Biochemist: An arginine on one of the target's helices faces an aspartate of our 79-residue minibinder. The target is a probable inosine/xanthosine triphosphatase from Candidatus Woykebacteria bacterium RBG_13_40_15.

Target sequence: MRVALGSTSPPKIKAVKAAFKKAFSEPVEVVTVKVPSGVSDQPSTDKETYQGAFNRATNARKEAKADFGVGIEGGIHKHDHGVFSNAWIVVLGENEKIGIGTSARFQLPPKVLRLMERGDEMGVVMDKVAGTKNIKLRGGAYSVLSDGKLSRWEAYEQGVLSALMPFLTLEYWD

Starting binder: DEEEEEIERLLEEIAKQIGGNPLLILLLAMAVDKIDDAEILIRVLRRMIEKNDPEQFRRALEKFIFSGDTPEQFAEALS

In silico complex, binder last:
Amino acid sequence: MRVALGSTSPPKIKAVKAAFKKAFSEPVEVVTVKVPSGVSDQPSTDKETYQGAFNRATNARKEAKADFGVGIEGGIHKHDHGVFSNAWIVVLGENEKIGIGTSARFQLPPKVLRLMERGDEMGVVMDKVAGTKNIKLRGGAYSVLSDGKLSRWEAYEQGVLSALMPFLTLEYWD
Amino acid sequence: DEEEEEIERLLEEIAKQIGGNPLLILLLAMAVDKIDDAEILIRVLRRMIEKNDPEQFRRALEKFIFSGDTPEQFAEALS
Repeated sequence: MRVALGSTSPPKIKAVKAAFKKAFSEPVEVVTVKVPSGVSDQPSTDKETYQGAFNRATNARKEAKADFGVGIEGGIHKHDHGVFSNAWIVVLGENEKIGIGTSARFQLPPKVLRLMERGDEMGVVMDKVAGTKNIKLRGGAYSVLSDGKLSRWEAYEQGVLSALMPFLTLEYWD
Repeated sequence: DEEEEEIERLLEEIAKQIGGNPLLILLLAMAVDKIDDAEILIRVLRRMIEKNDPEQFRRALEKFIFSGDTPEQFAEALS
């Protein structure tokens, strides 16, 4: 099967390959397509973030003439209990069938947000930690905040698998 | 593959420039997460290394992360 991803981001490519290989027994070819999100580069609502993922999936599937189109759109969203980040994932298949999921949602540290809002140097508390920084940074904000326990590609893989549910358990969806 | 390896090398170099500051590391990770085009990301990271001004990075990163600015606009702000 051919799967079109609306991104050239390496952790997204890795996640889509892993998720589709888990989900299907047949060979999977992932192709990438540079497509715009059609929304702000920092979506601030779930609605806007979803729309970005949908646009990427739609345009990628059409342009590559693929069996599936996948869009992964990240955003930062304010909720009652804090400011959170995750990605919305859309998988489009044949006959306009759609699967929708999200990566694990994580809170942005309130202390960091307060430091940014003030714009002052009150952030003196964050000291140097030798030896672990490169590994954490490699895995994105997920890895930085989880002390390397959860990487960006792993969170995206979970999100893609969540979006694939309508294609895996047809008896619940069709 | 080649792009992923290049991004990793550039991030390691920037991490050395910022001296492992946890705030700057997190801001950098969040900015990288926002940039979807690998070629644009590589260009941005190279400009940050050339600039070599961690204090200026903080302000630019904060602005980029929480705005609707494009990665291209961020790259130009670093020039």

Structural biologist: That is target R152, salt-bridged to binder D33 on helix 2. All structures and effects here come from prediction, not measurement. Each mutant edits the template, our best binder so far.

Biochemist: What does E8→Q + E12→P + L23→I + E62→D do?

Structural biologist: Predicted affinity is about level, so the template stays. On helix 2, I23 reaches beyond target V112 to L115, M122 and M126. Helix 1 loses E8's salt bridge to target R138 and E12's contact with N134, so gains and losses may cancel.

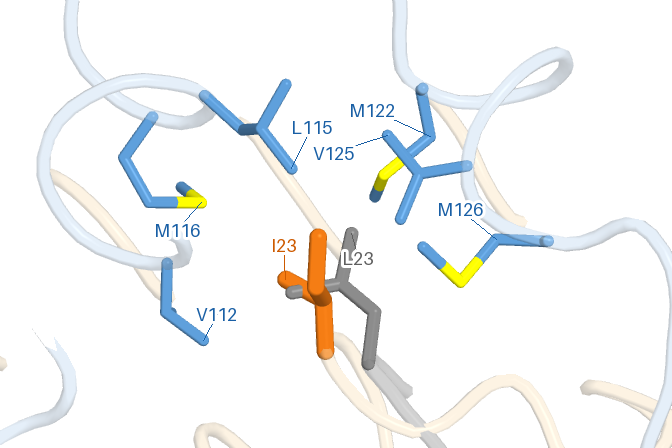
L23→I by target V112, L115, M122 and M126, with the old side chain gray, the new orange and target residues blue. Each close-up shows one of several predicted models, with close polar atoms joined by dashes; the description keeps to bonds found in a majority of the models.

Biochemist: And E8→K + L26→A + K34→R + A38→L?

Structural biologist: Predicted binding is far weaker, and the binder cannot be placed reliably. L26 lay against target P109, V112, V144 and L145, a hydrophobic patch alanine probably cannot fill. K8 might also repel target R138.

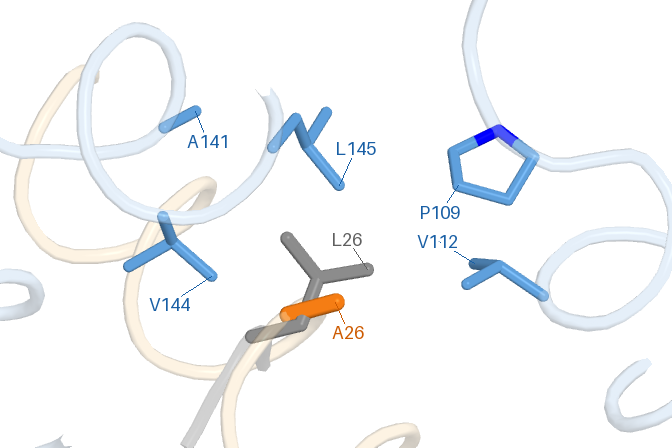
L26→A by target P109, V112, V144 and L145.

Biochemist: What about E8→Y + R58→Q?

Structural biologist: The modelled interface holds steady, and neither edit is kept. Y8 rests against target R138 without the old salt bridge, while Q58 on helix 4 picks up target V125.

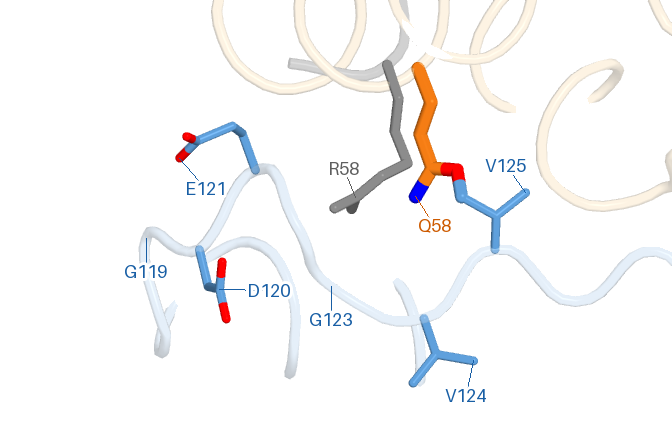
R58→Q by target D120, E121 and V125.

Biochemist: How does D33→G + E39→R fare?

Structural biologist: Predicted affinity decreases, and the binder shifts. G33 retains a backbone hydrogen bond to target R152 but loses the salt bridge and the hydrogen bond to target A141. On helix 3, reversing E39's charge removes its bridge to target K34. Either loss could matter.

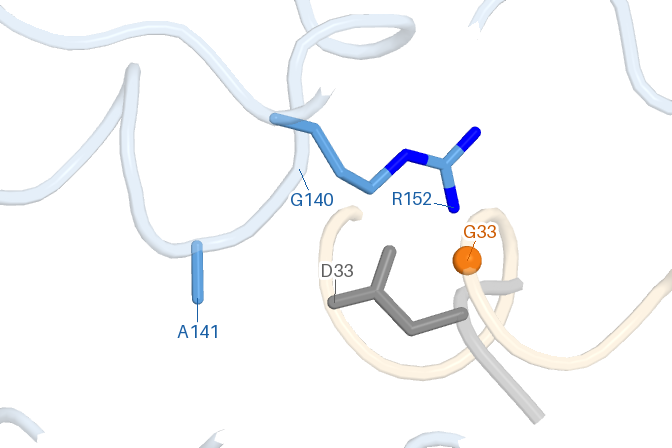
D33→G by target G140, A141 and R152.

Biochemist: And V32→Q + D33→Q + I65→G + D69→R?

Structural biologist: The modelled interface deteriorates sharply, leaving no trustworthy arrangement to inspect. Glutamine lacks D33's charge for target R152, and glycine may loosen helix 4 where I65's backbone bonded to target Q42.

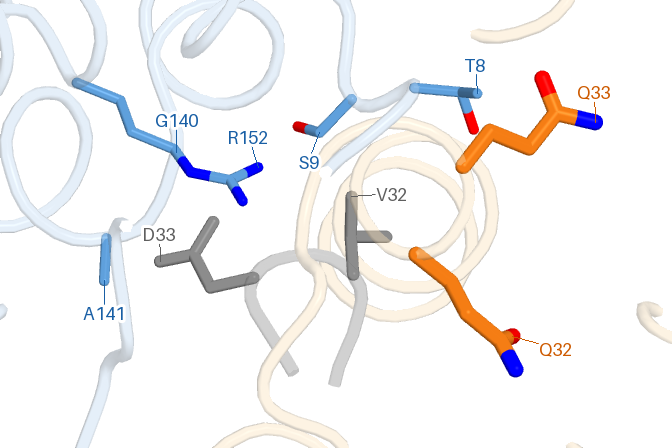
D33→Q + V32→Q, overlaid on the template's pose, by target G140, A141 and R152.

Biochemist: What happens with L26→A + I65→V?

Structural biologist: Predicted affinity decreases greatly, again with the binder's position uncertain. I65 bonded through its backbone, which valine could also do. Both mutants carrying A26 fare badly, suggesting the hydrophobic patch needs leucine's bulk, though that edit never appears alone.

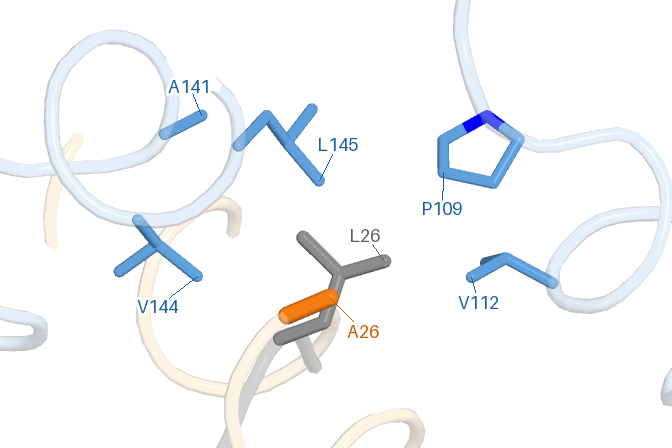
L26→A amid target P109, V112, A141, V144 and L145.

Biochemist: And A38→P + E62→I?

Structural biologist: Predicted binding is stronger, and this becomes the template. P38, at the start of helix 3, trades a backbone hydrogen bond to target T8 for packing against T8 and P10. On helix 4, I62 meets target L115 and D120, where glutamate met M116. Added nonpolar contact may help at either site.

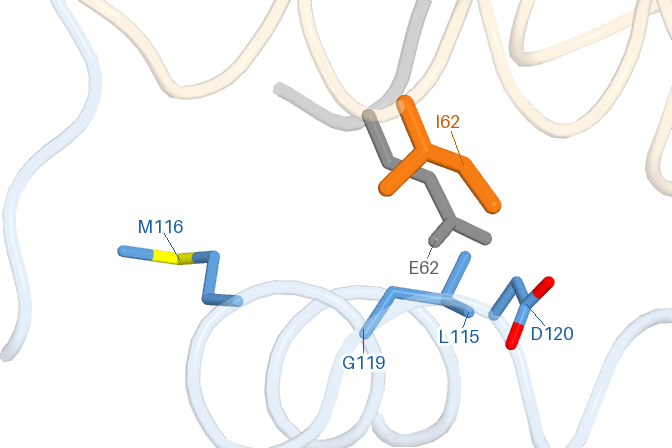
E62→I by target L115, M116 and D120.

Biochemist: What of L11→I + I40→L + T70→Q + P71→L?

Structural biologist: Much weaker binding is predicted. On helix 1, I11 keeps target L137 but loses R138. Binder position 40 has no lasting partner, and 70 and 71 only graze target D41 before and after. The contacts hardly explain so large a drop.

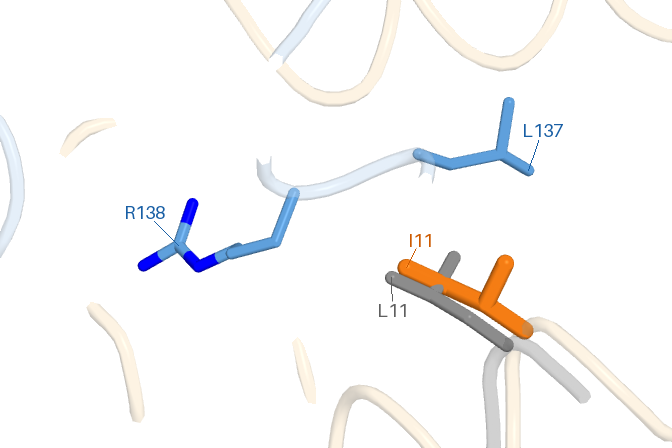
L11→I by target L137 and R138.

Biochemist: And E8→Y + S67→G?

Structural biologist: Predicted affinity scarcely moves, so the template stands. Y8 settles against target R138 as binder E4 and I7 let go of it, perhaps an even exchange. Binder loop position 67 only brushes target Q42 either way.

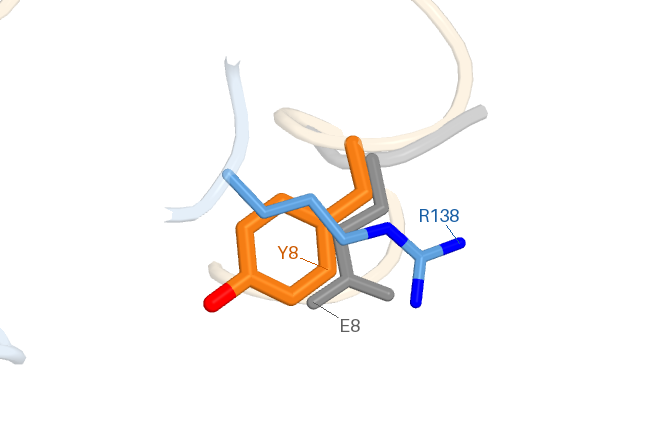
E8→Y beside target R138.

Biochemist: How about V32→S + D33→W?

Structural biologist: The modelled interface deteriorates. S32 gains a backbone hydrogen bond to target R138, and W33 lies against target G74 and R152 while hydrogen-bonding to Y156. These apparently do not make up for aspartate's salt bridge to R152 and bond to target A141.

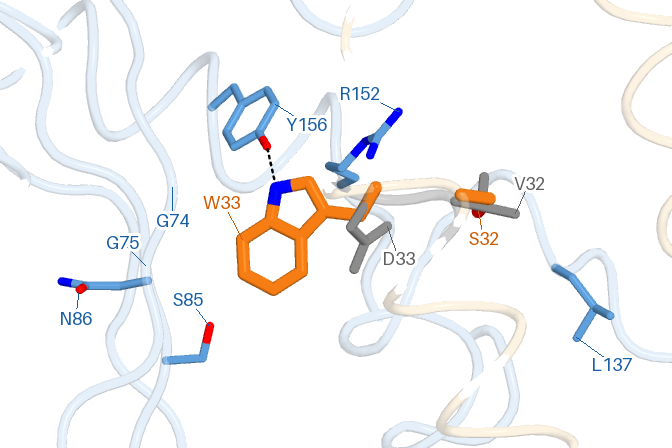
D33→W + V32→S by target G74, R152 and Y156.

Biochemist: And L28→D + D37→E?

Structural biologist: Predicted binding is weaker. On helix 2, D28 still touches target L137, but a charge against leucine is probably costly. In the following loop, the longer E37 contacts target K34 without D37's salt bridge.

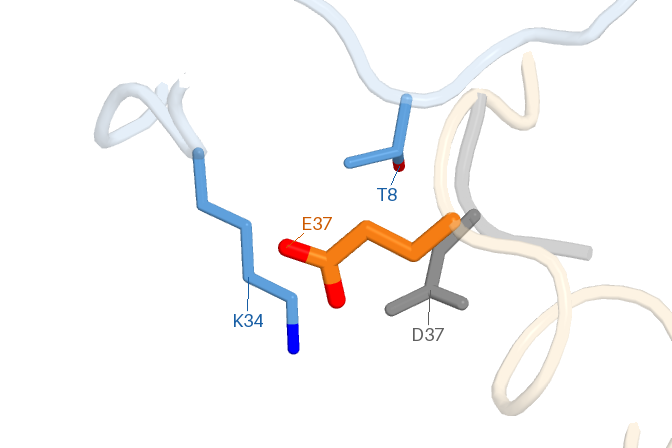
D37→E by target T8 and K34.

Biochemist: What comes of E8→Y + N21→D + V44→I + R58→A?

Structural biologist: Predicted affinity increases, and all four edits enter the template. Loop residue D21 hydrogen-bonds to target D127's backbone, where asparagine merely skimmed M126. A58 exchanges a salt bridge with target D120 for contact with V124. Y8 leans on target R138, and I44 stays off the interface. Since earlier Y8 mutants were neutral, the other edits may matter more.

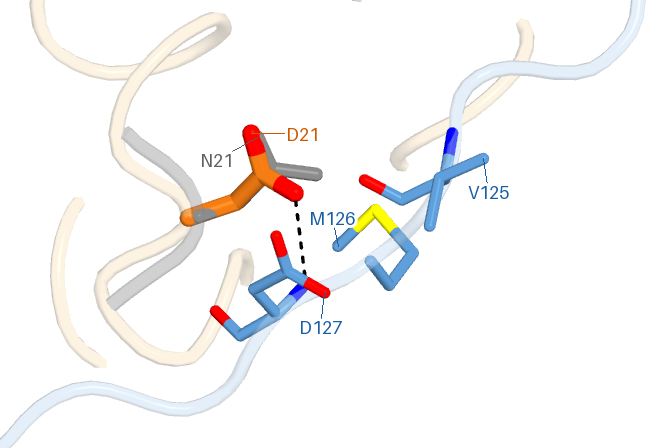
N21→D by target V125, M126 and D127.

Biochemist: And E12→M + D21→L + D33→F + D69→A?

Structural biologist: The modelled interface deteriorates severely, with no dependable placement. Nonpolar side chains cannot reproduce the salt bridges from E12 and D33 to target R138 and R152, or D21's bond to target D127, which probably explains it.

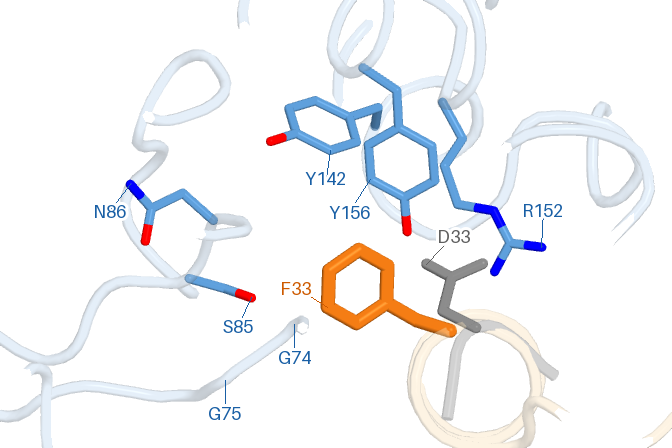
D33→F by target Y142, R152 and Y156.

Biochemist: What does L11→Q + G20→N give?

Structural biologist: The modelled interface improves, making this the template. Q11 preserves the contact with target L137, while loop residue N20 reaches target G131, where glycine made only glancing contacts nearby. Binder E5 also gains a salt bridge to target R138. Either edit could be responsible.

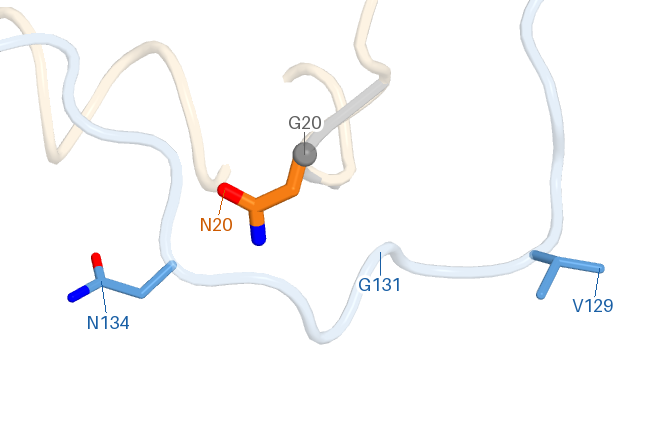
G20→N by target V129, G131 and N134.

Biochemist: And L28→F + M30→L + I65→T + F66→Y?

Structural biologist: Predicted affinity decreases. On helix 4, Y66 keeps target M116 but loses V112 and L115, so its hydroxyl may suit that greasy surface poorly. L30 also gives up target V112, gaining A141. F28 meets target L137, and T65 preserves the backbone bond to target Q42.

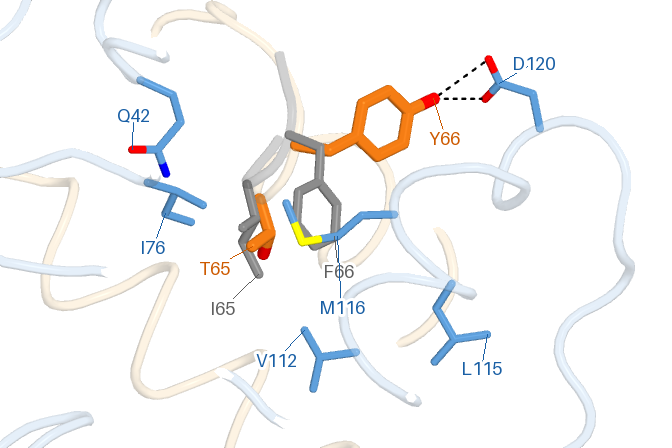
F66→Y + I65→T by target Q42, V112, L115 and M116.

Biochemist: How about Y8→V + L27→F + L28→M + F66→W?

Structural biologist: Predicted binding is far weaker. V8 loses tyrosine's packing and hydrogen bond to target R138, and the bridges from binder E5 and E12 go too. W66 leaves target V112 and L115 for I76, keeping M116. F27 adds target V112, and M28 meets target L137. The larger rings may unsettle the fit, as binder D33 also loses its bond to target A141.

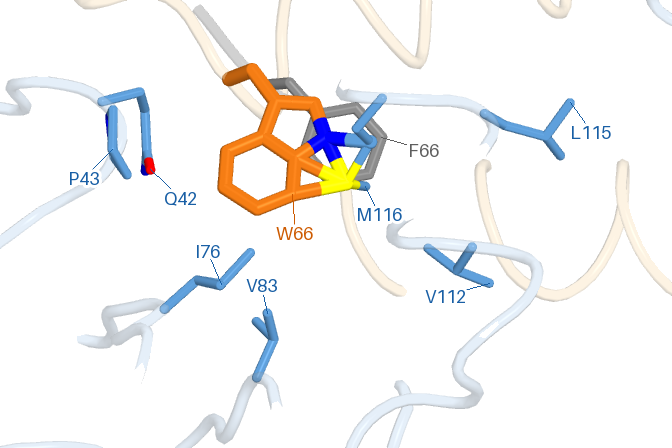
F66→W by target I76, V112, L115 and M116.

Biochemist: Which design comes out best?

Structural biologist: The template carrying E8→Y + L11→Q + G20→N + N21→D + A38→P + V44→I + R58→A + E62→I, with far stronger predicted binding than the start.

Its sequence: DEEEEEIYRLQEEIAKQIGNDPLLILLLAMAVDKIDDPEILIRILRRMIEKNDPEQFARALIKFIFSGDTPEQFAEALS

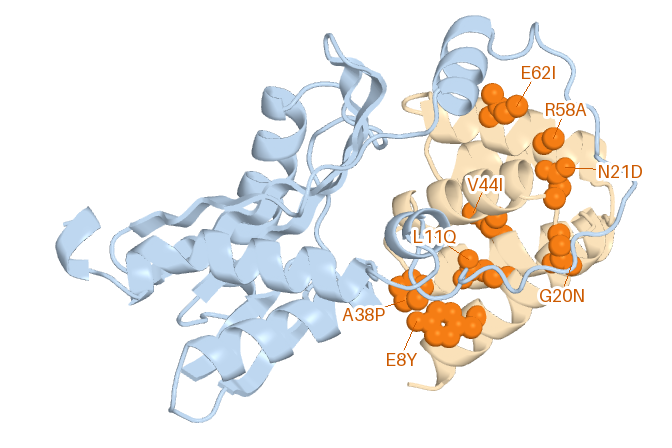
The final complex, with the target pale blue, the binder pale orange and side chains changed from the start as orange spheres.

Biochemist: So what does this target want?

Structural biologist: The predictions favor a hydrophobic core bordered by acids. Binder I25, L26 and M30 cover the target surface around L108, L137, V144 and L145, while binder I62 and F66 flank target L115. Binder D33 pairs with target R152, D36 with target K12 and R56, and D37 and E39 with target K34. Binder E5, Y8 and E12 surround target R138. At the binder's edges, the favored design has polar N20 and D21, a proline at 38 and a small residue at 58.

Because edits came in groups, individual preferences are inferences. The predictions argue against shrinking binder L26, replacing the carboxylate at 33, putting a charge at 28, or giving 66 a larger or more polar ring.